Mutations in a minibinder designed against MntR

The starting design was a 67-residue minibinder modelled against the bacterial transcriptional regulator MntR. All structures and outcomes reported here were computed, and none was tested by experiment.

Target sequence: MNLSKSFEDYLETIYLIKKLNGVVRVKNVAKDLDVSMPSVTGAVKKLAGIDLVIYEKYGLIKLTKKGEKLAKEVYKKHEALFVFLTKFLGVTKEVALKEACAIEHDISDSTLKKLKKFIARR

Starting binder sequence: SPSDYDHTTAKGRRQARFDFLWLAGQAEKAGDREAFRRVEREYSKVFPDEAEEARERGMTFYDFILS

Modelled complex:
């Protein structure tokens, strides 16, 4: 499943807040992403429409099983790309943070798997 | 430095996590085992559940994250 960059950011943020606090609310996501609460609600409703989250009363957000799996995958892709760019290519930390995020949306799962094997052999 | 981020927020923990990856990667590239162990100890304070899972699998935190 391919998500836009912004929806992947929302999903990852929801996952990380869940791990930190156990409970995820619209206000937490809005603060963390520095966006308005209406923007969060709009994104969350779209993610709910494709069965990645559940939006409940009083701004409560829950991950579905499918949503949690996808959030973990996005997070792992970002980490692998960051290590490749910094450790192996010598890209600066600041540039690698931006570029890993940009690349992860366009890289295939098969290419990423080969990249992870390259990193692991080193 | 990973200690410079707010570990009570998801954003800060994410920022710290990438700093830990960077520091560990640099330490490993340099062959600096002492630096790597320092990074691993600090990571374990911020992410204790992940550190425990890595230990249960017989892995460093760095290899665990990248697996």
């Amino acid at each position: 499943m391919n998500l836009s960059k912004s929806f992947e950011d929302y999903l990852e943020t929801i996952y990380l807040i869940k791990k930190l606090n156990g409970v995820v609310r619209v206000k937490n996501v809005a603060k963390d992403l520095d966006v308005s609460m209406p923007s969060v609600t709009g994104a969350v409703k779209k993610l709910a429409g494709i069965d990645l989250v559940i939006y409940e009363k009083y701004g409560l957000i829950k991950l579905t099983k499918k949503g949690e799996k996808l959030a973990k995958e996005v997070y792992k892709k970002h980490e692998a790309l960051f290590v490749f760019l910094t450790k192996f290519l010598g890209v600066t930390k600041e540039v690698a943070l931006k570029e890993a995020c940009a690349i992860e949306h366009d890289i295939s799962d098969s290419t990423l798997k080969k990249l992870k094997k390259f990193i692991a052999r080193r | 430095s990973p200690s410079d981020y707010d570990h009570t927020t998801a954003k800060g923990r994410r920022q710290a996590r990438f700093d830990f990856l960077w520091l560990a990667g640099q330490a490993e590239k340099a062959g600096d085992r002492e630096a790597f162990r320092r990074v691993e100890r600090e990571y374990s304070k911020v992410f204790p559940d992940e550190a425990e899972e890595a230990r249960e699998r017989g892995m460093t935190f760095y290899d665990f994250i990248l697996s």

The binder's first helix lay across a largely helical target surface. Binder residues Ala10 to Arg14 met the target around Glu12, Leu16, Leu20 and Asp32, while binder residues Arg17 to Trp22 ran along the target helix bearing Tyr75, Glu79, Phe82 and Thr86. The binder's fourth helix reached that same target helix at Lys76, Glu79 and Val83. Each candidate was built from, and compared with, the best design so far, termed the baseline.

Our model estimated that Arg17Lys, in the binder's first helix, boosted binding. The lysine kept the salt bridge to target Glu79, but gave up the arginine's hydrogen bond and packing with Tyr75 and came near the like charge of target Lys19. Binder Arg14 gained contact with Tyr75, which may have compensated, though these contacts did not clearly explain the gain. The candidate became the baseline.

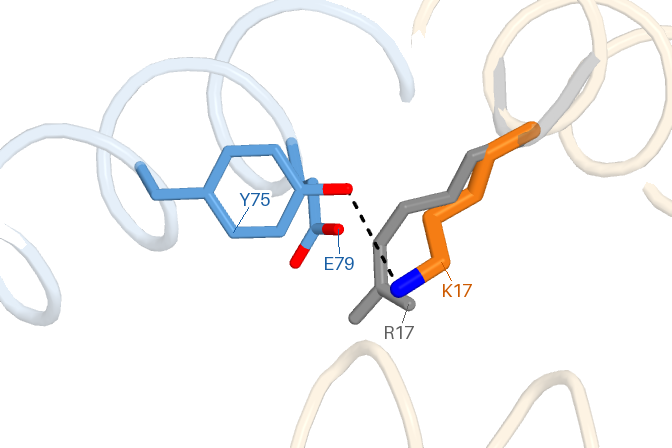
Arg17Lys beside target Tyr75 and Glu79, with the old side chain in gray, the new one in orange and target residues in blue. Only one of the repeated predictions is pictured each time, with dashes for its possible hydrogen bonds; the description keeps to bonds found in a majority of the models.

The Ala10Glu variant, set against the baseline, was predicted to be a far weaker binder. Ala10, early in the first helix, had nestled against target Leu16 and Ile17, its backbone hydrogen-bonded to Asp32. The variant could not be placed reliably on the target. A longer, acidic side chain probably fitted poorly against nonpolar residues and near another carboxylate.

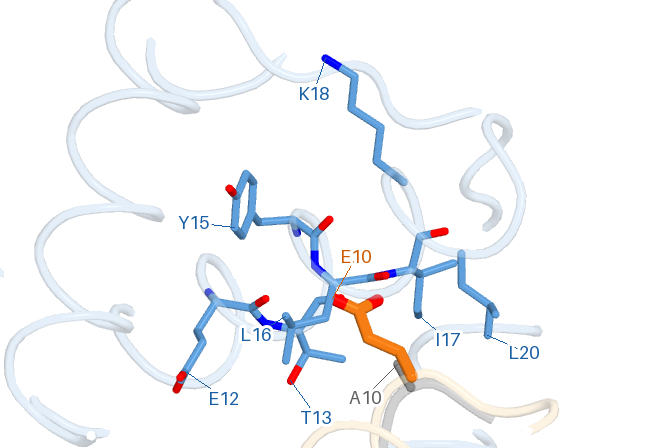
Ala10Glu, overlaid on the earlier design's pose, with nearby target residues including Leu16 and Ile17.

With Arg14Ser, the modelled complex was likely much looser than the baseline's. From the first helix, Arg14 had formed a salt bridge to target Glu12, hydrogen-bonded to His78 and lain against Leu16 and Tyr75. No dependable binding arrangement emerged for the serine, which presumably lacked the reach and charge to join these parts of the target.

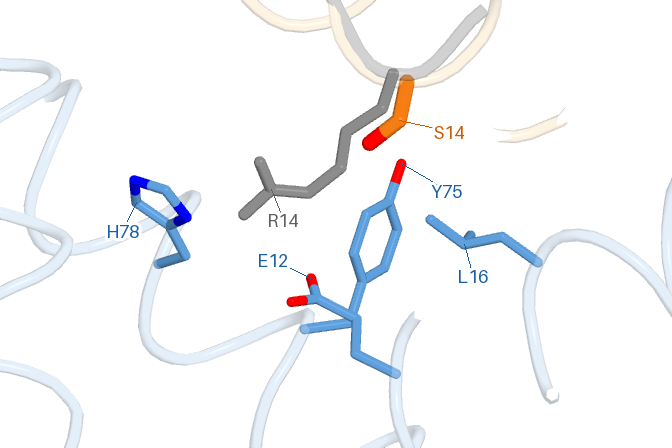
Arg14Ser, overlaid on the earlier design's pose, with target Glu12, Leu16, Tyr75 and His78.

When mutated by Trp22Gln+Ile65His, the binder was expected to hold the target far less strongly. Trp22, in the first helix, had covered target Phe82, Thr86 and Lys93. Ile65, in the fourth, had rested against Glu79 and made a backbone hydrogen bond to Lys76. The candidate's position on the target was uncertain. Both mutations traded nonpolar surface for polar groups, and their effects could not be separated.

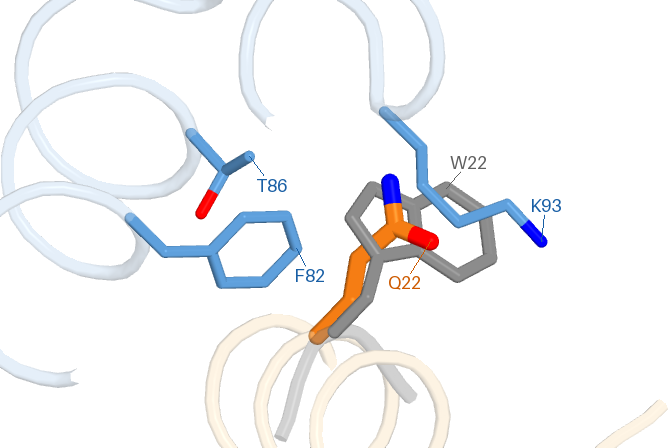
The Trp22Gln mutation with target Phe82, Thr86 and Lys93.

The model estimated that Trp22Tyr strengthened binding. Tyrosine met the same target residues as tryptophan: Phe82, Thr86 and Lys93. The smaller ring may have fitted this partly polar patch more comfortably while preserving an aromatic face, but the unchanged contacts left the cause open. Tyr22 joined Lys17 in the baseline.

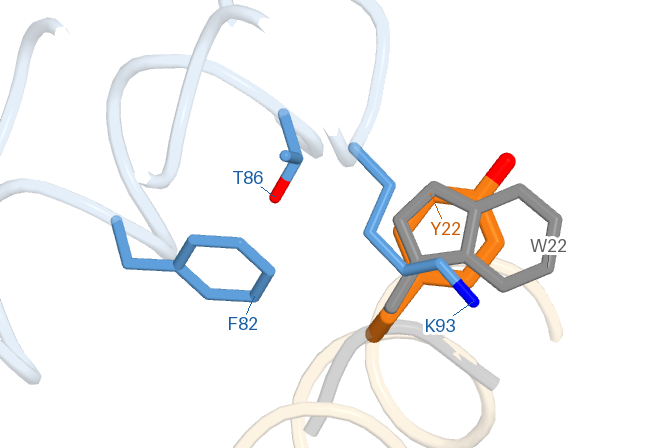
Trp22Tyr with target Phe82, Thr86 and Lys93.

The Arg14Leu variant was a much weaker predicted binder than the baseline, and it had no well-defined placement. Leucine could in principle pack against target Leu16 and Tyr75, but could not replace the arginine's salt bridge to Glu12 or hydrogen bond to His78. Together with the serine result, this suggested that the site needed the charged tip of a long side chain.

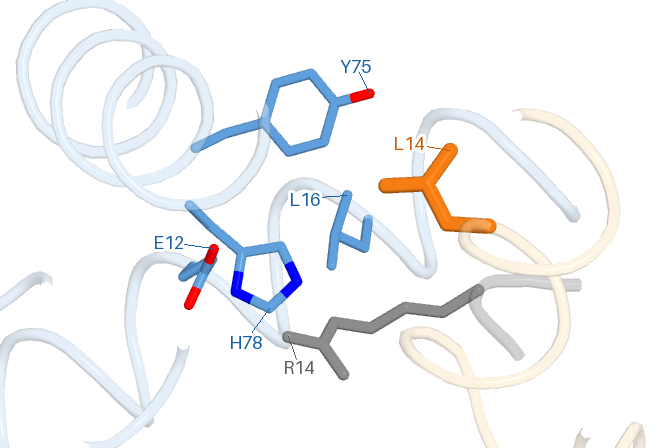
Arg14Leu with target Glu12, Leu16, Tyr75 and His78.

The complex bearing Phe18Trp was predicted to be far looser. Like the phenylalanine, the tryptophan sat midway along the first helix against target His78, Glu79, Phe82 and Leu97. However, binder Arg14 lost contact with Tyr75, and binder Leu21 with Val83. The larger ring may have propped the helix away from the target on either side.

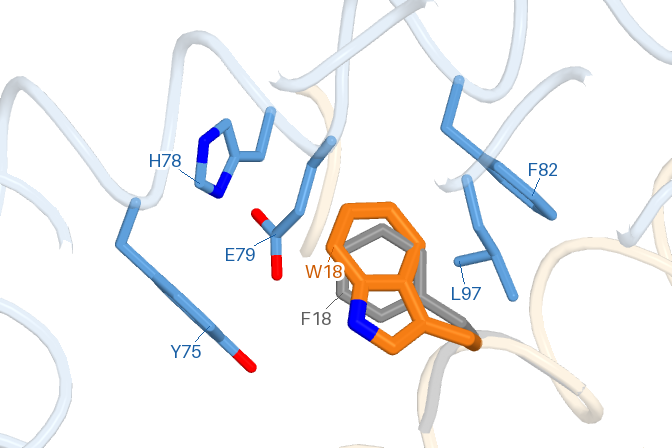
Phe18Trp with target Tyr75, His78, Glu79, Phe82 and Leu97.

When Ala10Glu was introduced into the baseline that now carried Tyr22, the binder was expected to bind much less strongly. Alanine's fit against target Leu16 and Ile17 and its backbone bond to Asp32 again gave way to an uncertain placement. The repeat supported the inference that this spot had little tolerance for a large acidic group.

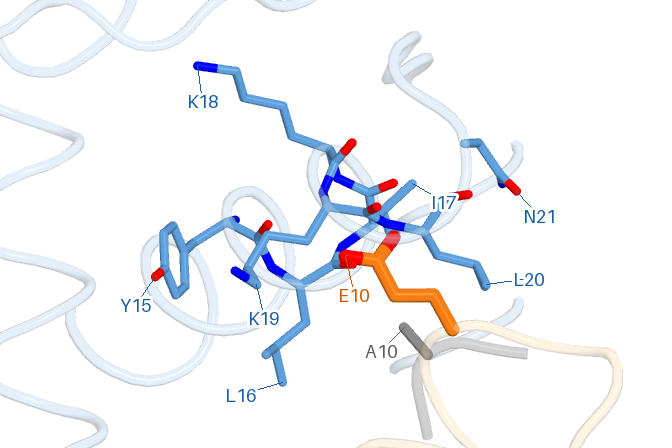
Ala10Glu, overlaid on the earlier design's pose, with target Tyr15 through Asn21.

The model estimated that Tyr22Ala sharply diminished binding, and it could not settle the candidate on the target. A methyl group was probably too small to cover target Phe82, Thr86 and Lys93 as the tyrosine and tryptophan rings had done.

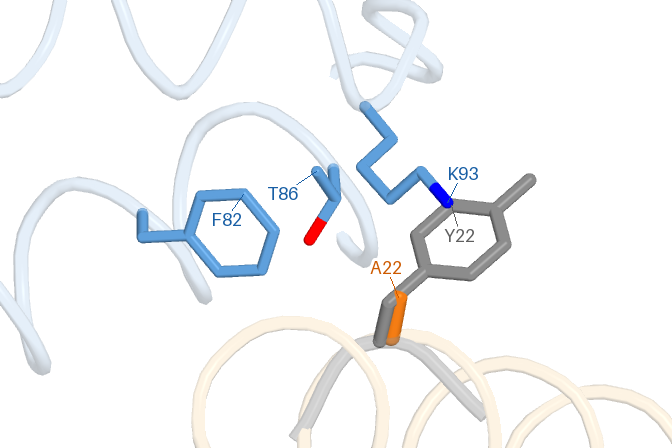
Tyr22Ala with target Phe82, Thr86 and Lys93.

The Asp19Tyr variant, set against the baseline, was a far weaker binder in the prediction. Asp19, in the first helix, had both touched target Lys93 and formed a salt bridge with it. Tyrosine kept the contact without the charge pairing, and the backbone hydrogen bond from binder Ala10 to Asp32 also disappeared. The negative charge thus appeared to matter more than added surface.

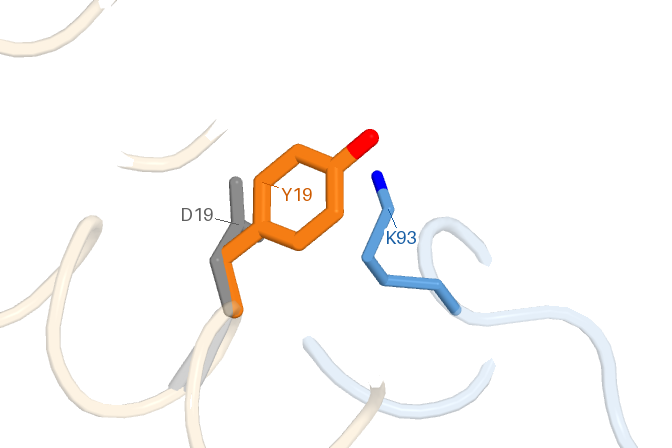
Asp19Tyr beside target Lys93.

With Ile65Met, the computed complex was likely much looser. Isoleucine had lain against target Glu79 with its backbone bonded to Lys76, whereas the methionine candidate gave no trustworthy arrangement. Both residues are nonpolar, so shape was the more plausible cause: methionine is longer, more flexible and unbranched.

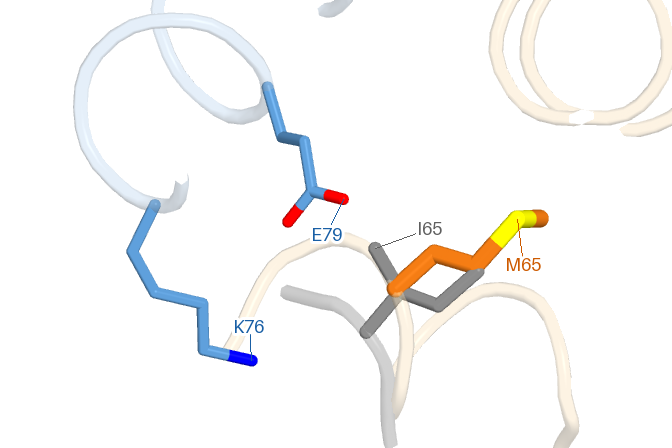
Ile65Met, overlaid on the earlier design's pose, with target Lys76 and Glu79.

When mutated by His7Leu+Tyr62Phe, the binder was predicted to bind more strongly. Position 7, in a loop, only grazed target Leu20 with either residue. In the fourth helix, Phe62 kept the tyrosine's contact with target Val83 and also reached Lys87, while binder Gln26 gained a hydrogen bond to the backbone of Thr86. Removing the hydroxyl may have let the ring settle closer, but this candidate could not apportion the gain. Both mutations entered the baseline.

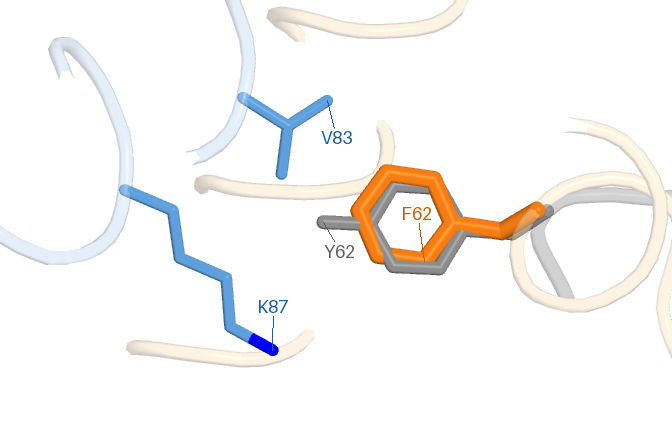
The Tyr62Phe mutation with target Val83 and Lys87.

The model estimated that Leu21Val+Glu50Asp greatly diminished binding. In the first helix, Leu21 had spanned target Glu79, Phe82 and Val83, but the shorter valine reached only Phe82. In the third helix, Asp50 formed a salt bridge to target Lys19, which Glu50 had by then only brushed. New hydrogen bonds ran from binder Lys17 to Tyr75 and from the fourth-helix backbone to Lys76 and Lys116, while those from binder Arg14 to His78 and Gln26 to Thr86 were lost. Reduced packing at position 21 was a plausible cause, although neither mutation was examined alone.

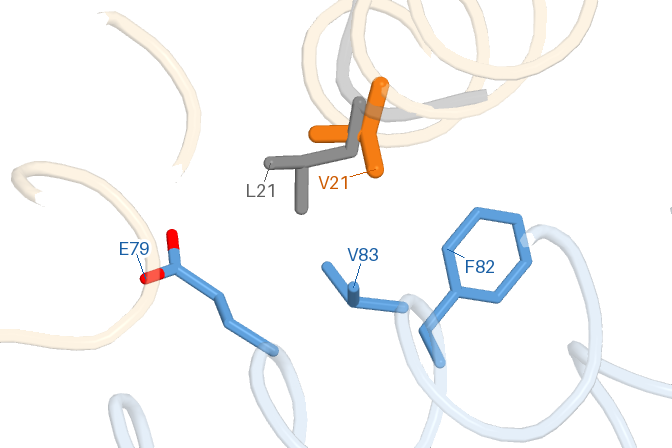
The Leu21Val mutation with target Glu79, Phe82 and Val83.

The Lys17Glu+Phe18Val variant was predicted to be a far weaker binder than the baseline, and its placement was unresolved. Lys17 had paired with target Glu79 and, in this baseline, leaned against Tyr75, while Phe18 had occupied the patch formed by His78, Glu79, Phe82 and Leu97. Glutamate would be expected to repel Glu79 and valine to leave a gap, so either could have been responsible.

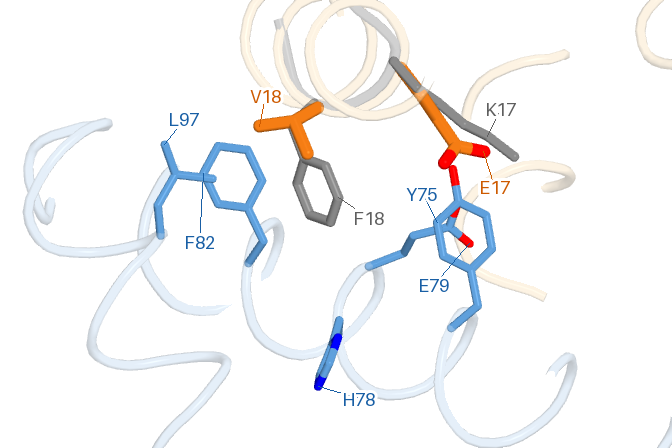
Lys17Glu+Phe18Val, overlaid on the earlier design's pose, with target Tyr75, His78, Glu79, Phe82 and Leu97.

The complex bearing Tyr22Ser was modelled as much looser, with no convincing position for the binder. Serine retained a hydroxyl but removed the ring that had lain across target Phe82, Thr86 and Lys93. As with alanine, this pointed to the ring as the useful feature.

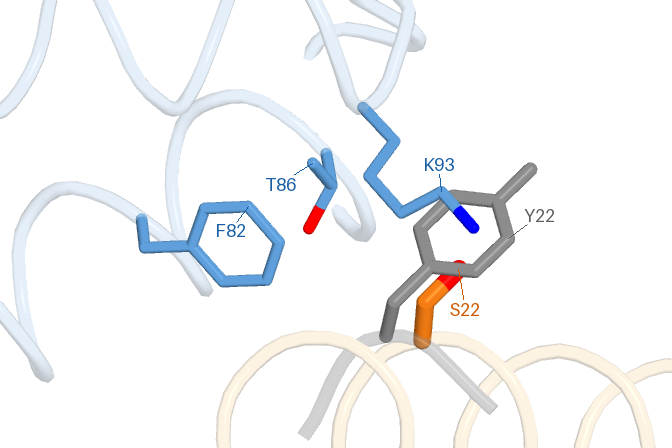
Tyr22Ser with target Phe82, Thr86 and Lys93.

When mutated by Phe18Leu, the binder was expected to bind less strongly. Leucine kept contact with target His78, Phe82 and Leu97 but not Glu79. Binder Lys17 gained a hydrogen bond to Tyr75, whereas Leu21 lost contact with Phe82 and Gln26 lost its bond to Thr86. With both leucine and tryptophan disfavored, phenylalanine seemed the best match in size and shape.

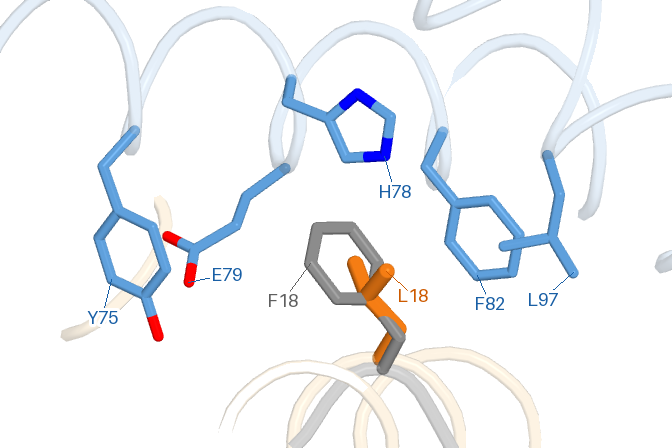
Phe18Leu with target Tyr75, His78, Glu79, Phe82 and Leu97.

The model estimated that Ile65Thr boosted binding. Threonine preserved the backbone hydrogen bond to target Lys76 and the packing against Glu79, while binder Lys17 lost contact with Tyr75. No new contact explained the gain. Unlike methionine, threonine shares isoleucine's branching next to the backbone, and its smaller, more polar side chain may have suited these charged neighbors. Thr65 was carried into the baseline.

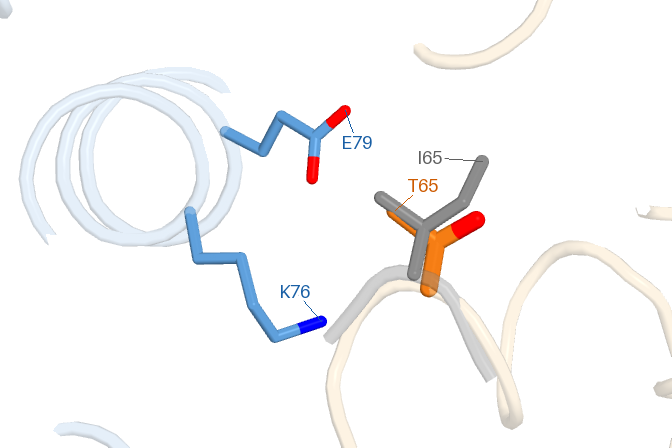
Ile65Thr with target Lys76 and Glu79.

The Ser67Phe variant, set against the baseline, was a weaker predicted binder. Ser67, in the loop at the binder's C-terminus, had skimmed target Lys76 and Lys116. Phenylalanine only brushed Lys116, and the backbone hydrogen bond from binder Thr65 to Lys76 was lost. The bulky ring apparently disturbed the end of the chain without finding a surface of its own.

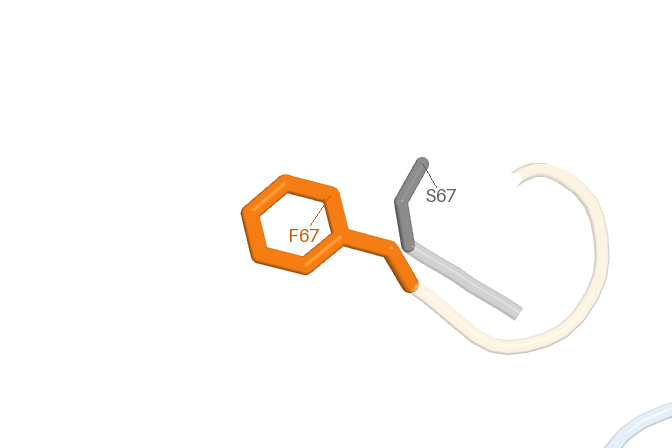
Ser67Phe, with no target residue near enough to be drawn.

With Phe62Tyr, the predicted complex was far looser than the baseline's. The restored tyrosine still met target Val83 but no longer reached Lys87. This reversal isolated position 62 and indicated that the hydroxyl was unfavorable there, suggesting that Tyr62Phe had contributed to the earlier joint gain. The separate effect of His7Leu remained unknown.

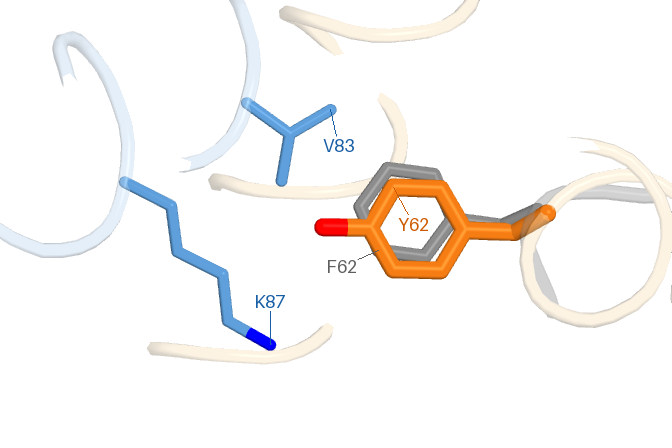
Phe62Tyr with target Val83 and Lys87.

The best design overall carried His7Leu+Arg17Lys+Trp22Tyr+Tyr62Phe+Ile65Thr. It was predicted to bind far more strongly than the starting design, and its interface was modelled with confidence.

Final binder sequence: SPSDYDLTTAKGRRQAKFDFLYLAGQAEKAGDREAFRRVEREYSKVFPDEAEEARERGMTFFDFTLS

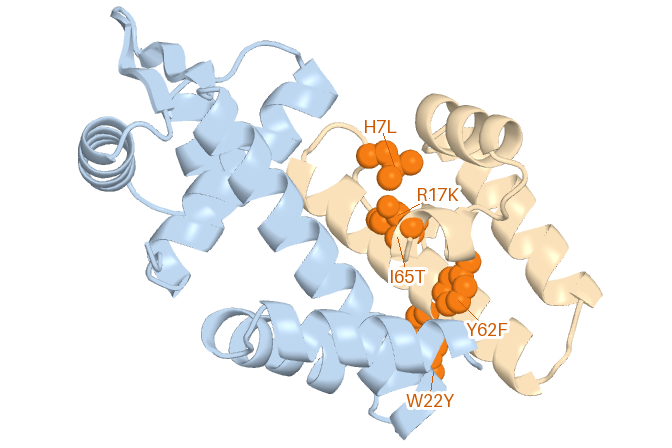
The whole final complex, with the target in pale blue, the binder in pale orange and side chains that differ from the start as orange spheres.

Overall, the predictions favored a closely fitted nonpolar center on the binder's first helix. This meant phenylalanine at position 18 against target His78, Phe82 and Leu97, and an aromatic ring at 22, preferably tyrosine, over Phe82, Thr86 and Lys93. Leucine at 21 also appeared useful, on less direct evidence. Around this center, the predictions favored complementary charges: binder Arg14 for target Glu12, Lys17 for Glu79 and Asp19 for Lys93. Alanine suited position 10 beside target Leu16 and Ile17. On the fourth helix, phenylalanine was preferred at 62 against Val83 and Lys87, and a compact, branched threonine at 65 beside Lys76 and Glu79.

The predictions argued against glutamate at binder position 10, loss of charge at 14 or 19, a larger or smaller replacement at 18, small residues at 22, a ring hydroxyl at 62, methionine at 65 and a bulky ring at 67. The favored mutations at the interface were modest changes that kept each site's main contacts while adjusting side-chain size or polarity.